Substitutions in a nanobody designed against a plasmid stabilization protein

The starting design was a 120-residue nanobody (VHH) that lay across a mostly helical face of its target, a plasmid stabilization system protein from Alphaproteobacteria. All structures and effects on binding here were computed rather than measured, and are presumably reasonable guesses.

Target sequence: MPKPWRLTRQAERSLVEIARWTLETFGPRQAEAYEADLIARCAAIAAGEAPSQDCRRLIDPDLPEDLRFTRAGQHFIVFVEMPDQVVVVDVLHSRSDLPRRLASLGPRKDPEQH

Starting nanobody: QLQLVETGGGLVKPGGSLRLSCVVSGFTVSGYSMAWVRQAPGKELEWVSDIDAEIDDIYYADSVKGRFTISTDNAKNTLYLQMSSLKPEDTAVYYCARVDYDGYGGKIYWGQGTQVTVSS

Predicted structure:
């Protein structure tokens, strides 16, 4: 049986943002198909059928050690694989500033001390 | 089983107001991201607004900010769009939508639409 998986609320909201963009750009049929492809990739991750890469090593060394990502179309699916489930924490455009977009998952750095 | 039924459209003069309603059945309105999407005659679909009522996260298109308000009423299982300061360019069919991300694929569930016409 594939490992169960779920979306965080942030990941769900990111998928809504993607649906908005794809619907306005390509129409409702393509929006539905693209969203279905993203969800199918999440299922593939949970089944151990998708290659993934380490966010700490490739994006930012301050990110959690267990944070991974996989490309799906024009987006990266960012997730944590736990022994009993996969949690998708965000879905981000592949051309976005990934260190900046993921900064809230690492230790907060404030350039001014208080 | 899933149903989204829009009501409240009609003819209104510029500057007027309307409230659209979307009564849903088969699911709880606050459990999902809900959206209003419109299509003006001869135009592509335009995403107007969406809401996740559980976390109070709301989006508005720039074309409607300050004039439209999205909300939900859990007791009536209803999504609303309060439209004010209506302009002729708001003329469109307005669709209620649910964006669903269950483990079998993402889906957008559409209502049948309600016509809004803003004309002198």
């Amino acid at each position: 049986m594939p490992k169960p998986w779920r979306l965080t609320r942030q990941a769900e909201r990111s998928l809504v943002e993607i649906a908005r963009w794809t619907l306005e750009t390509f129409g409702p049929r393509q929006a539905e198909a693209y969203e279905a492809d993203l969800i199918a990739r999440c299922a593939a991750i949970a089944a151990g059928e998708a290659p993934s890469q380490d966010c700490r090593r490739l994006i930012d060394p301050d990110l959690p050690e267990d944070l991974r990502f996989t490309r799906a179309g024009q987006h990266f699916i960012v997730f944590v694989e736990m022994p009993d489930q996969v949690v998708v924490v965000d879905v981000l455009h592949s051309r976005s500033d990934l260190p900046r977009r993921l900064a809230s998952l690492g230790p907060r750095k404030d350039p001014e001390q208080h | 089983q899933l149903q989204l039924v829009e009501t409240g459209g009609g003819l209104v003069k510029p500057g007027g107001s309307l409230r659209l309603s979307c009564v849903v059945s088969g699911f709880t309105v606050s459990g999902y991201s809900m959206a209003w999407v419109r299509q003006a005659p001869g135009k592509e679909l335009e995403w107007v607004s969406d809401i996740d009522a559980e976390i109070d996260d709301i989006y508005y298109a720039d074309s409607v900010k300050g004039r439209f308000t999205i909300s939900t009423d859990n007791a009536k299982n209803t999504l609303y769009l309060q439209m004010s300061s209506l302009k002729p360019e708001d003329t469109a069919v307005y669709y209620c939508a649910r964006v669903d991300y269950d483990g079998y694929g993402g889906k957008i569930y559409w209502g049948q639409g309600t016509q809004v016409t803003v004309s002198s």

Numbering is sequential along each chain, not by an antibody scheme, and residues belong to the binder unless marked as the target's. The acidic CDR2 residues D50, D52, E54 and D57 formed salt bridges with an arginine patch, target R9, R13 and R20. In CDR3, Y101 rested among target L7, L15, V16 and I39, while framework L45, W47 and W110 covered target L23. Each step modified the running best, initially this design.

Step 1, D to N at position 52 in CDR2, gave a poorer predicted binder. The aspartate had paired with target R9 and leaned on R13, whereas the neutral amide only grazed target E12. S33 and D50 also lost their bonds to target R13, suggesting a wider disturbance.

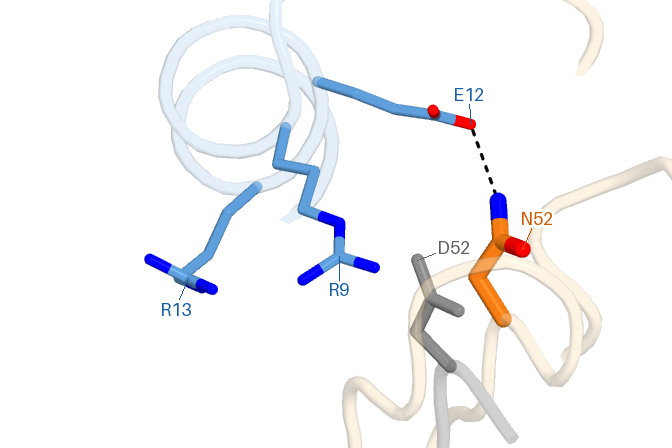
D to N at position 52 near target R9, E12 and R13, with the old side chain gray, the new one orange and target residues blue. Each close-up shows one of several predicted models, with close polar atoms joined by dashes; the description keeps to bonds found in a majority of the models.

Step 2 combined A to S at position 53 in CDR2 with G to Y at position 105 in CDR3, and the modelled interface deteriorated. A53 had made no consistent contact, and G105 had brushed target I39. The variant could not be placed reliably, and neither substitution can be blamed alone.

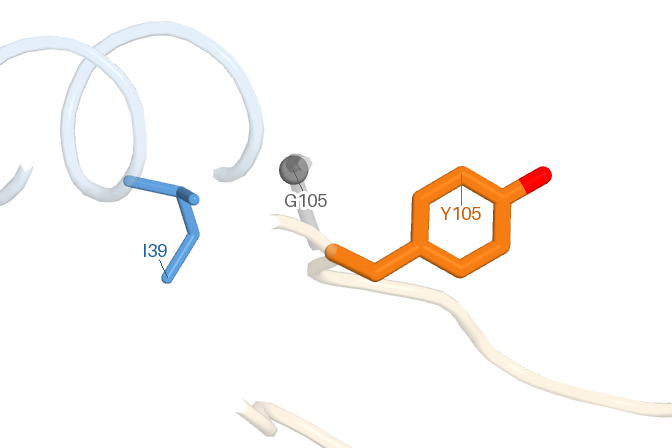
G to Y at position 105, with target I39.

In step 3, G to D at position 106 in CDR3 was predicted to be strongly deleterious. The glycine had skimmed target E32, E35, A36 and I39. No dependable arrangement emerged, perhaps because a carboxylate was crowded or repelled beside those glutamates.

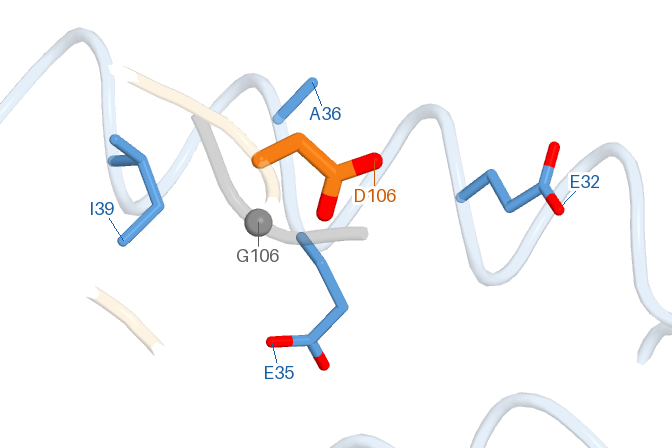
G to D at position 106, with target E32, E35, A36 and I39.

Step 4 paired V to I at position 99 with I to F at position 108, both in CDR3, and the modelled interface improved. Residue 99 exchanged packing against target V16 for marginal contact with A19. Residue 108, previously without a stable partner, now lay against target A19, L23, A31 and E32, with a backbone hydrogen bond to the last. The broad ring plausibly covered this helical surface better, though its effect was not isolated. Both substitutions were carried forward.

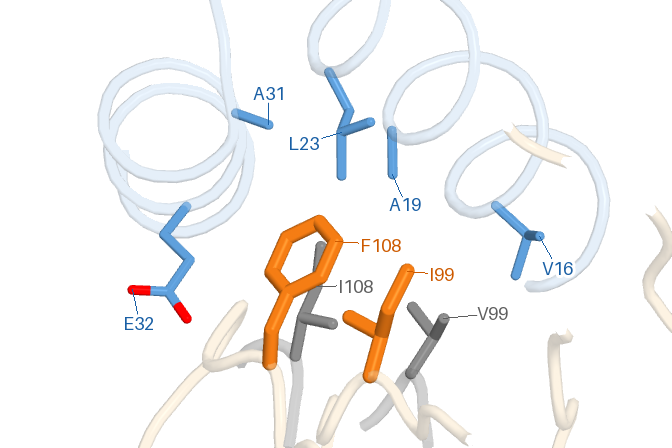
I to F at position 108 and V to I at position 99, with target V16, A19, L23, A31 and E32.

Step 5, Y to M at position 101, was predicted to be deleterious. Tyrosine had contacted target L7, E12, L15, V16 and I39, hydrogen bonding to target E35 and the backbone of L15 and V16. Methionine kept only the packing against those last two, so both ring and hydroxyl probably mattered.

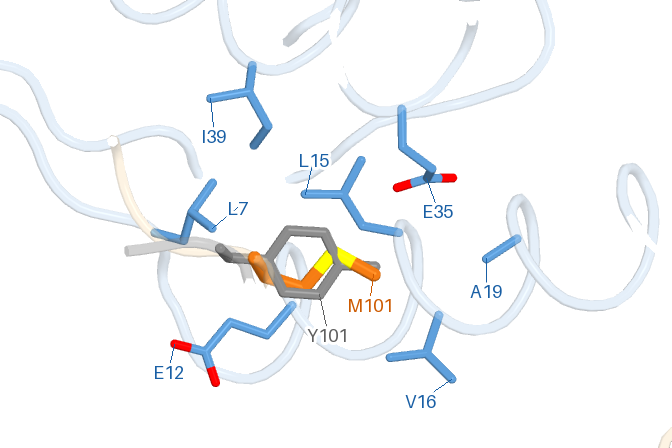
Y to M at position 101, with target L7, E12, L15, V16, A19, E35 and I39.

With D to Q at position 50, step 6 produced a much poorer predicted binder. The aspartate had bridged target R13 and R20, a charge pairing that glutamine cannot supply. That loss may explain why the variant found no convincing position.

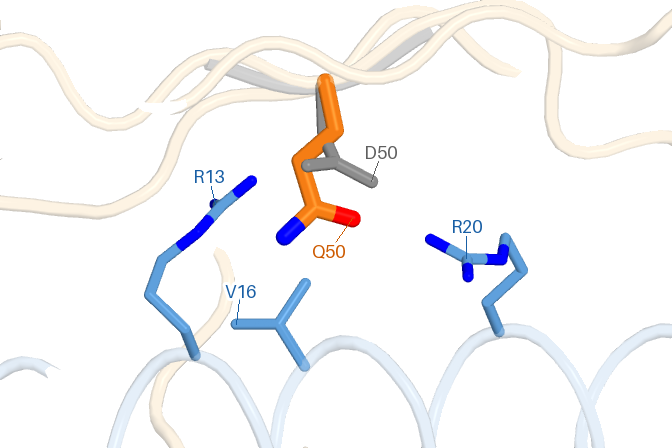
D to Q at position 50, overlaid on the earlier pose, with target R13, V16 and R20.

Step 7, G to S at position 31 in CDR1, was predicted to be neutral. Either residue made only glancing contact with target R9, so the hydroxyl apparently added little. Glycine stayed.

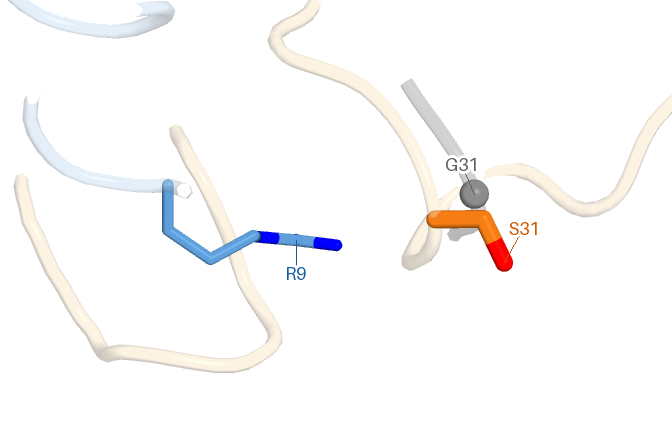
G to S at position 31, with target R9.

In step 8, D to E at position 52 made the modelled interface deteriorate sharply. Glutamate kept the salt bridge to target R9 and remained near the like-charged target E12, but no longer rested on R13. S33 and D57 lost hydrogen bonds to that arginine, suggesting that the longer acid fitted badly.

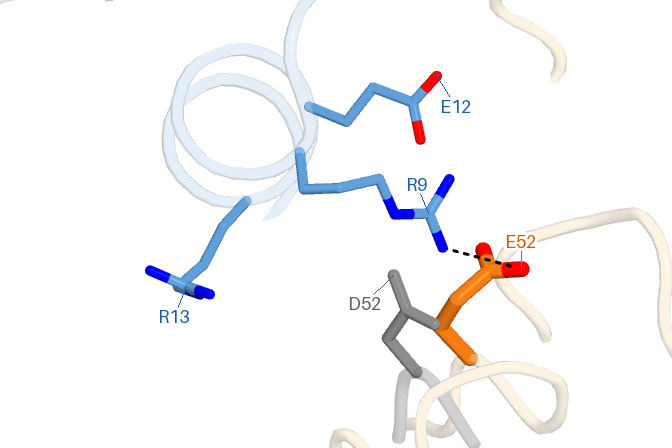
D to E at position 52, with target R9, E12 and R13.

Step 9, G to S at position 106, left predicted binding about level and was not kept. Serine met target E35 and hydrogen bonded to the backbone of target A36, while F108 traded target L23 for E35. Gains and losses may have cancelled.

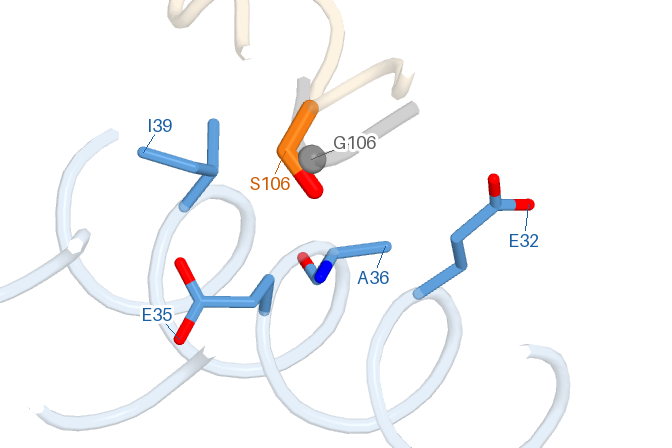
G to S at position 106, with target E32, E35, A36 and I39.

In step 10, D to Y at position 52 was predicted to be neutral. The ring lay against target R9 in place of the salt bridge. D57 replaced E54 as that arginine's partner, and S33 switched from target R13 to E12. The exchange appeared even, and the running best stood.

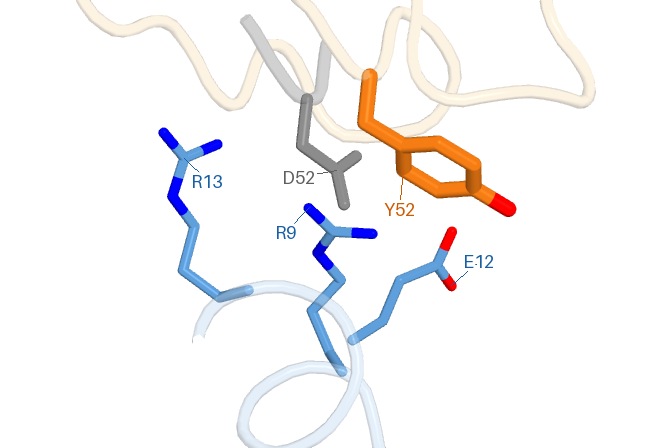
D to Y at position 52, with target R9, E12 and R13.

Step 11, G to K at position 106, gave a far poorer predicted binder with no trustworthy placement. Lysine might have complemented target E32 and E35, which glycine had skirted. Since both charges fared badly and serine was tolerated, limited room seems a likelier explanation than charge sign.

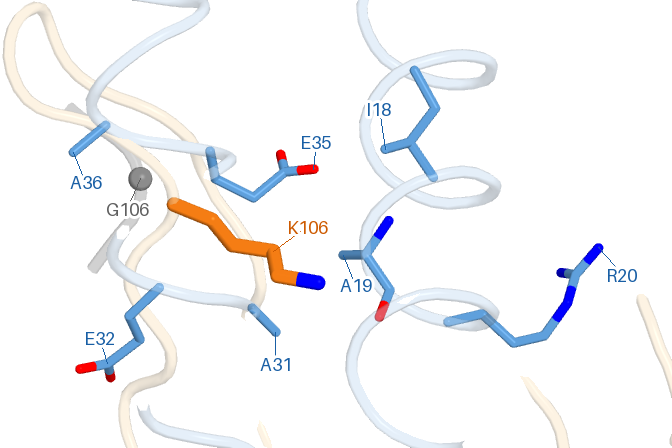
G to K at position 106, overlaid on the earlier pose, with target I18, A19, R20, A31, E32, E35 and A36.

After E to R at position 54 in step 12, the modelled interface deteriorated. Arginine paired with target E12 but put positive charge beside target R9, the glutamate's former partner. D52 lost its salt bridge to target R9 and D50 its bridge to R13, probably outweighing the new pair.

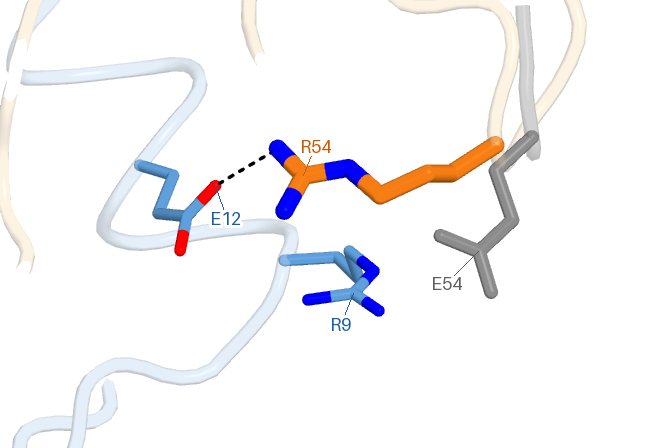
E to R at position 54, with target R9 and E12.

Step 13, F to K at position 108, was predicted to be highly deleterious, and the binder's placement became uncertain. A flexible, charged chain presumably could not replace the ring against nonpolar target A19, L23 and A31, even with target E32 nearby.

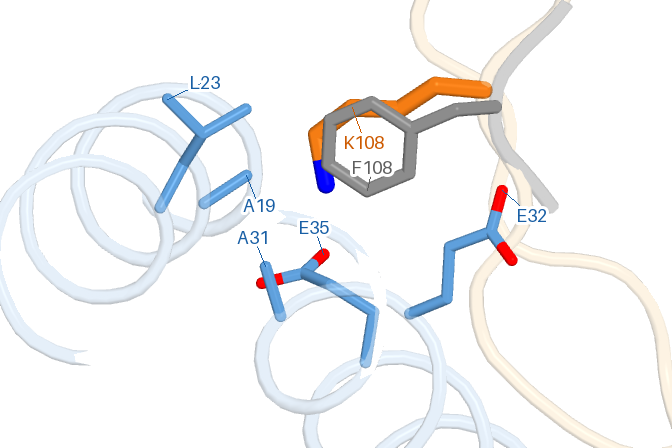
F to K at position 108, overlaid on the earlier pose, with target A19, L23, A31, E32 and E35.

Step 14 joined I to W at position 51 with D to Y at position 57, yielding a much poorer predicted binder. I51 had grazed target R13, and D57 had held it through a salt bridge and a backbone hydrogen bond. The nanobody now sat differently, with Y57 against target P64, L67, V80, V89 and L105 and hydrogen bonded to D66, while W51 had no lasting contact. Either substitution could have caused the move.

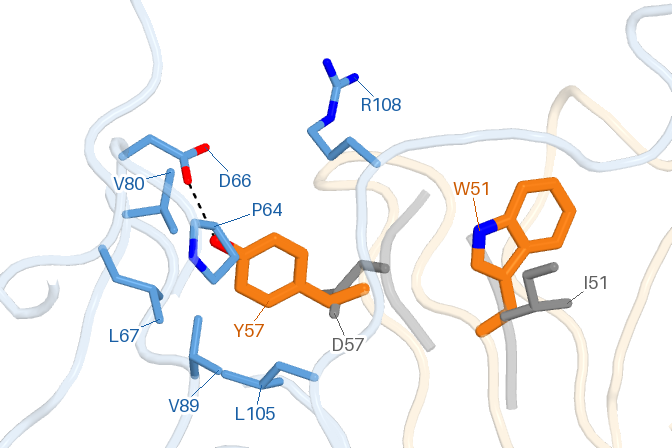
D to Y at position 57 and I to W at position 51, with the old binder overlaid on the new pose beside target P64, D66, L67, V80, V89, L105 and R108.

In step 15, I to D at position 51 was predicted to be severely deleterious and left no well-defined complex. Isoleucine's faint contact with target R13 does not explain this. The position usually faces a nanobody's core, where a charge could unsettle CDR2.

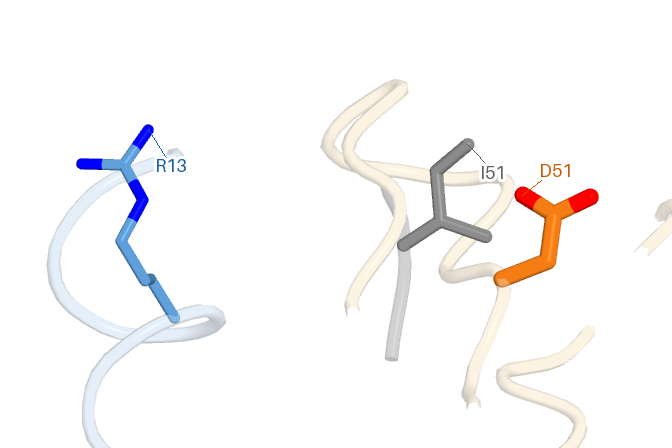
I to D at position 51, with target R13.

Step 16, D to L at position 52, gave a better predicted binder and became the running best. Leucine gave up the salt bridge but lay against both target R9 and R13, whose carbon stems offer nonpolar surface. Removing the acid probably also eased repulsion from target E12, to which S33 now hydrogen bonded. D50 gained contact with target V16.

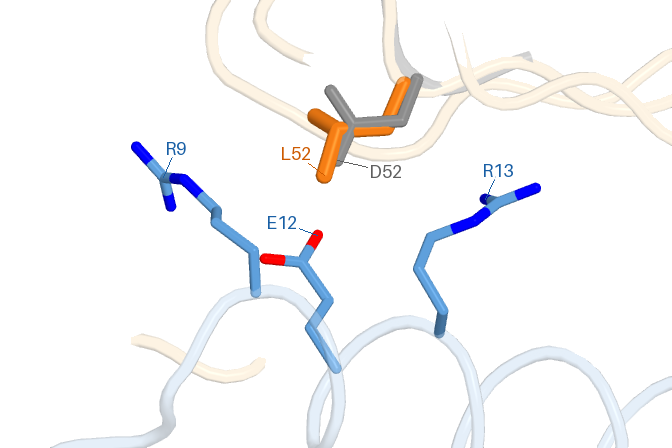
D to L at position 52, with target R9, E12 and R13.

With E to Y at position 54 in step 17, the modelled interface deteriorated. Tyrosine found nothing to replace the salt bridge to target R9, and D50 lost its bridge to target R20. Together with the arginine result, this suggested that negative charge was useful here.

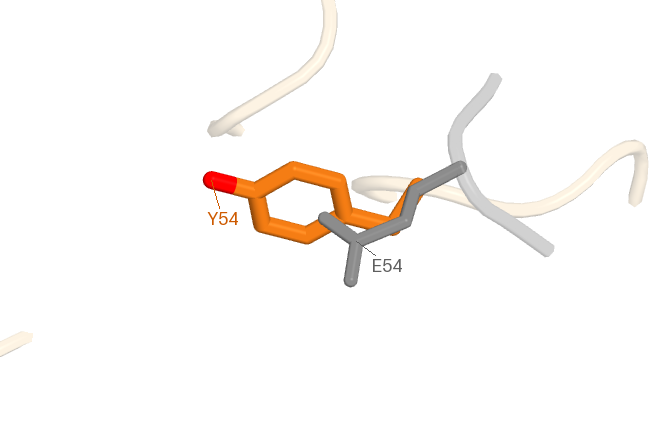
E to Y at position 54, with the old binder overlaid on the new pose.

Step 18, G to S at position 105, was predicted to be beneficial and was retained. Serine, like glycine, only brushed target A36 and I39, and F108 lost contact with target A19. The contacts do not account for the gain.

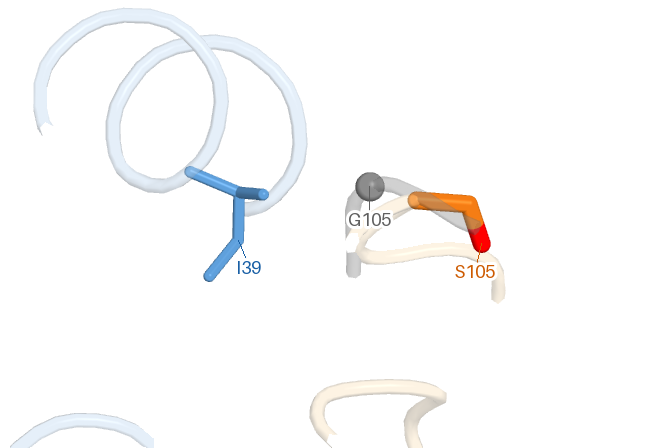
G to S at position 105, with target I39.

Step 19, L to Q at position 52, produced a poorer predicted binder. Packing against target R9 and R13 gave way to slight contact with E12. As with asparagine, S33 and D50 lost their bonds to target R13, suggesting that an amide supported this network poorly.

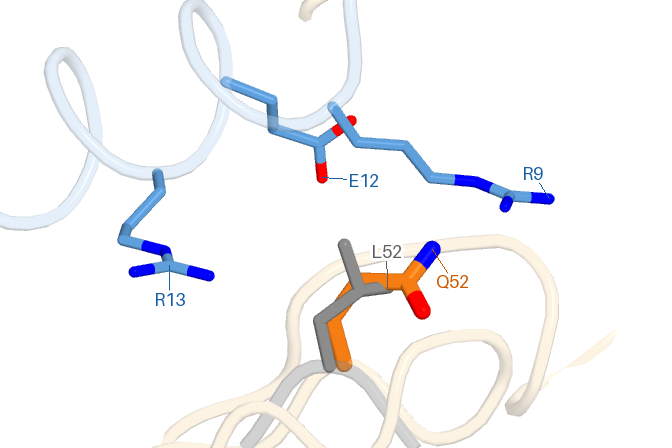
L to Q at position 52, with target R9, E12 and R13.

The overall best came from step 18 and carried D to L at position 52, V to I at position 99, G to S at position 105 and I to F at position 108. It was a far better predicted binder than the start, with a confidently modelled interface.

Final nanobody: QLQLVETGGGLVKPGGSLRLSCVVSGFTVSGYSMAWVRQAPGKELEWVSDILAEIDDIYYADSVKGRFTISTDNAKNTLYLQMSSLKPEDTAVYYCARIDYDGYSGKFYWGQGTQVTVSS

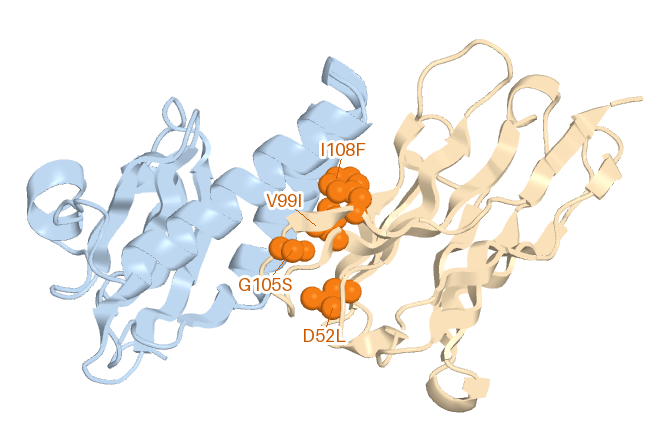
The final complex, with the target pale blue, the binder pale orange and side chains that differ from the start as orange spheres.

Against this target, the predictions favored acids at binder positions 50 and 54, and probably 57, facing target R9, R13 and R20. Among them, position 52 did best with nonpolar leucine, alongside S33 hydrogen bonding to target E12 and R13. In CDR3 they favored aromatics: Y101 in the hydrophobic patch around target L15 and V16, and F108 against target A31, E32 and E35. Framework L45, W47 and W110 around target L23, and Y104 on target W5, also formed part of the interface but were never varied.

The predictions preferred small residues at the CDR3 edge, serine at 105 and glycine or serine at 106. They argued against either charge at 106, an amide or longer acid at 52, an acid at 51, removal of the acids at 50 and 54, and flexible chains in place of the rings at 101 and 108.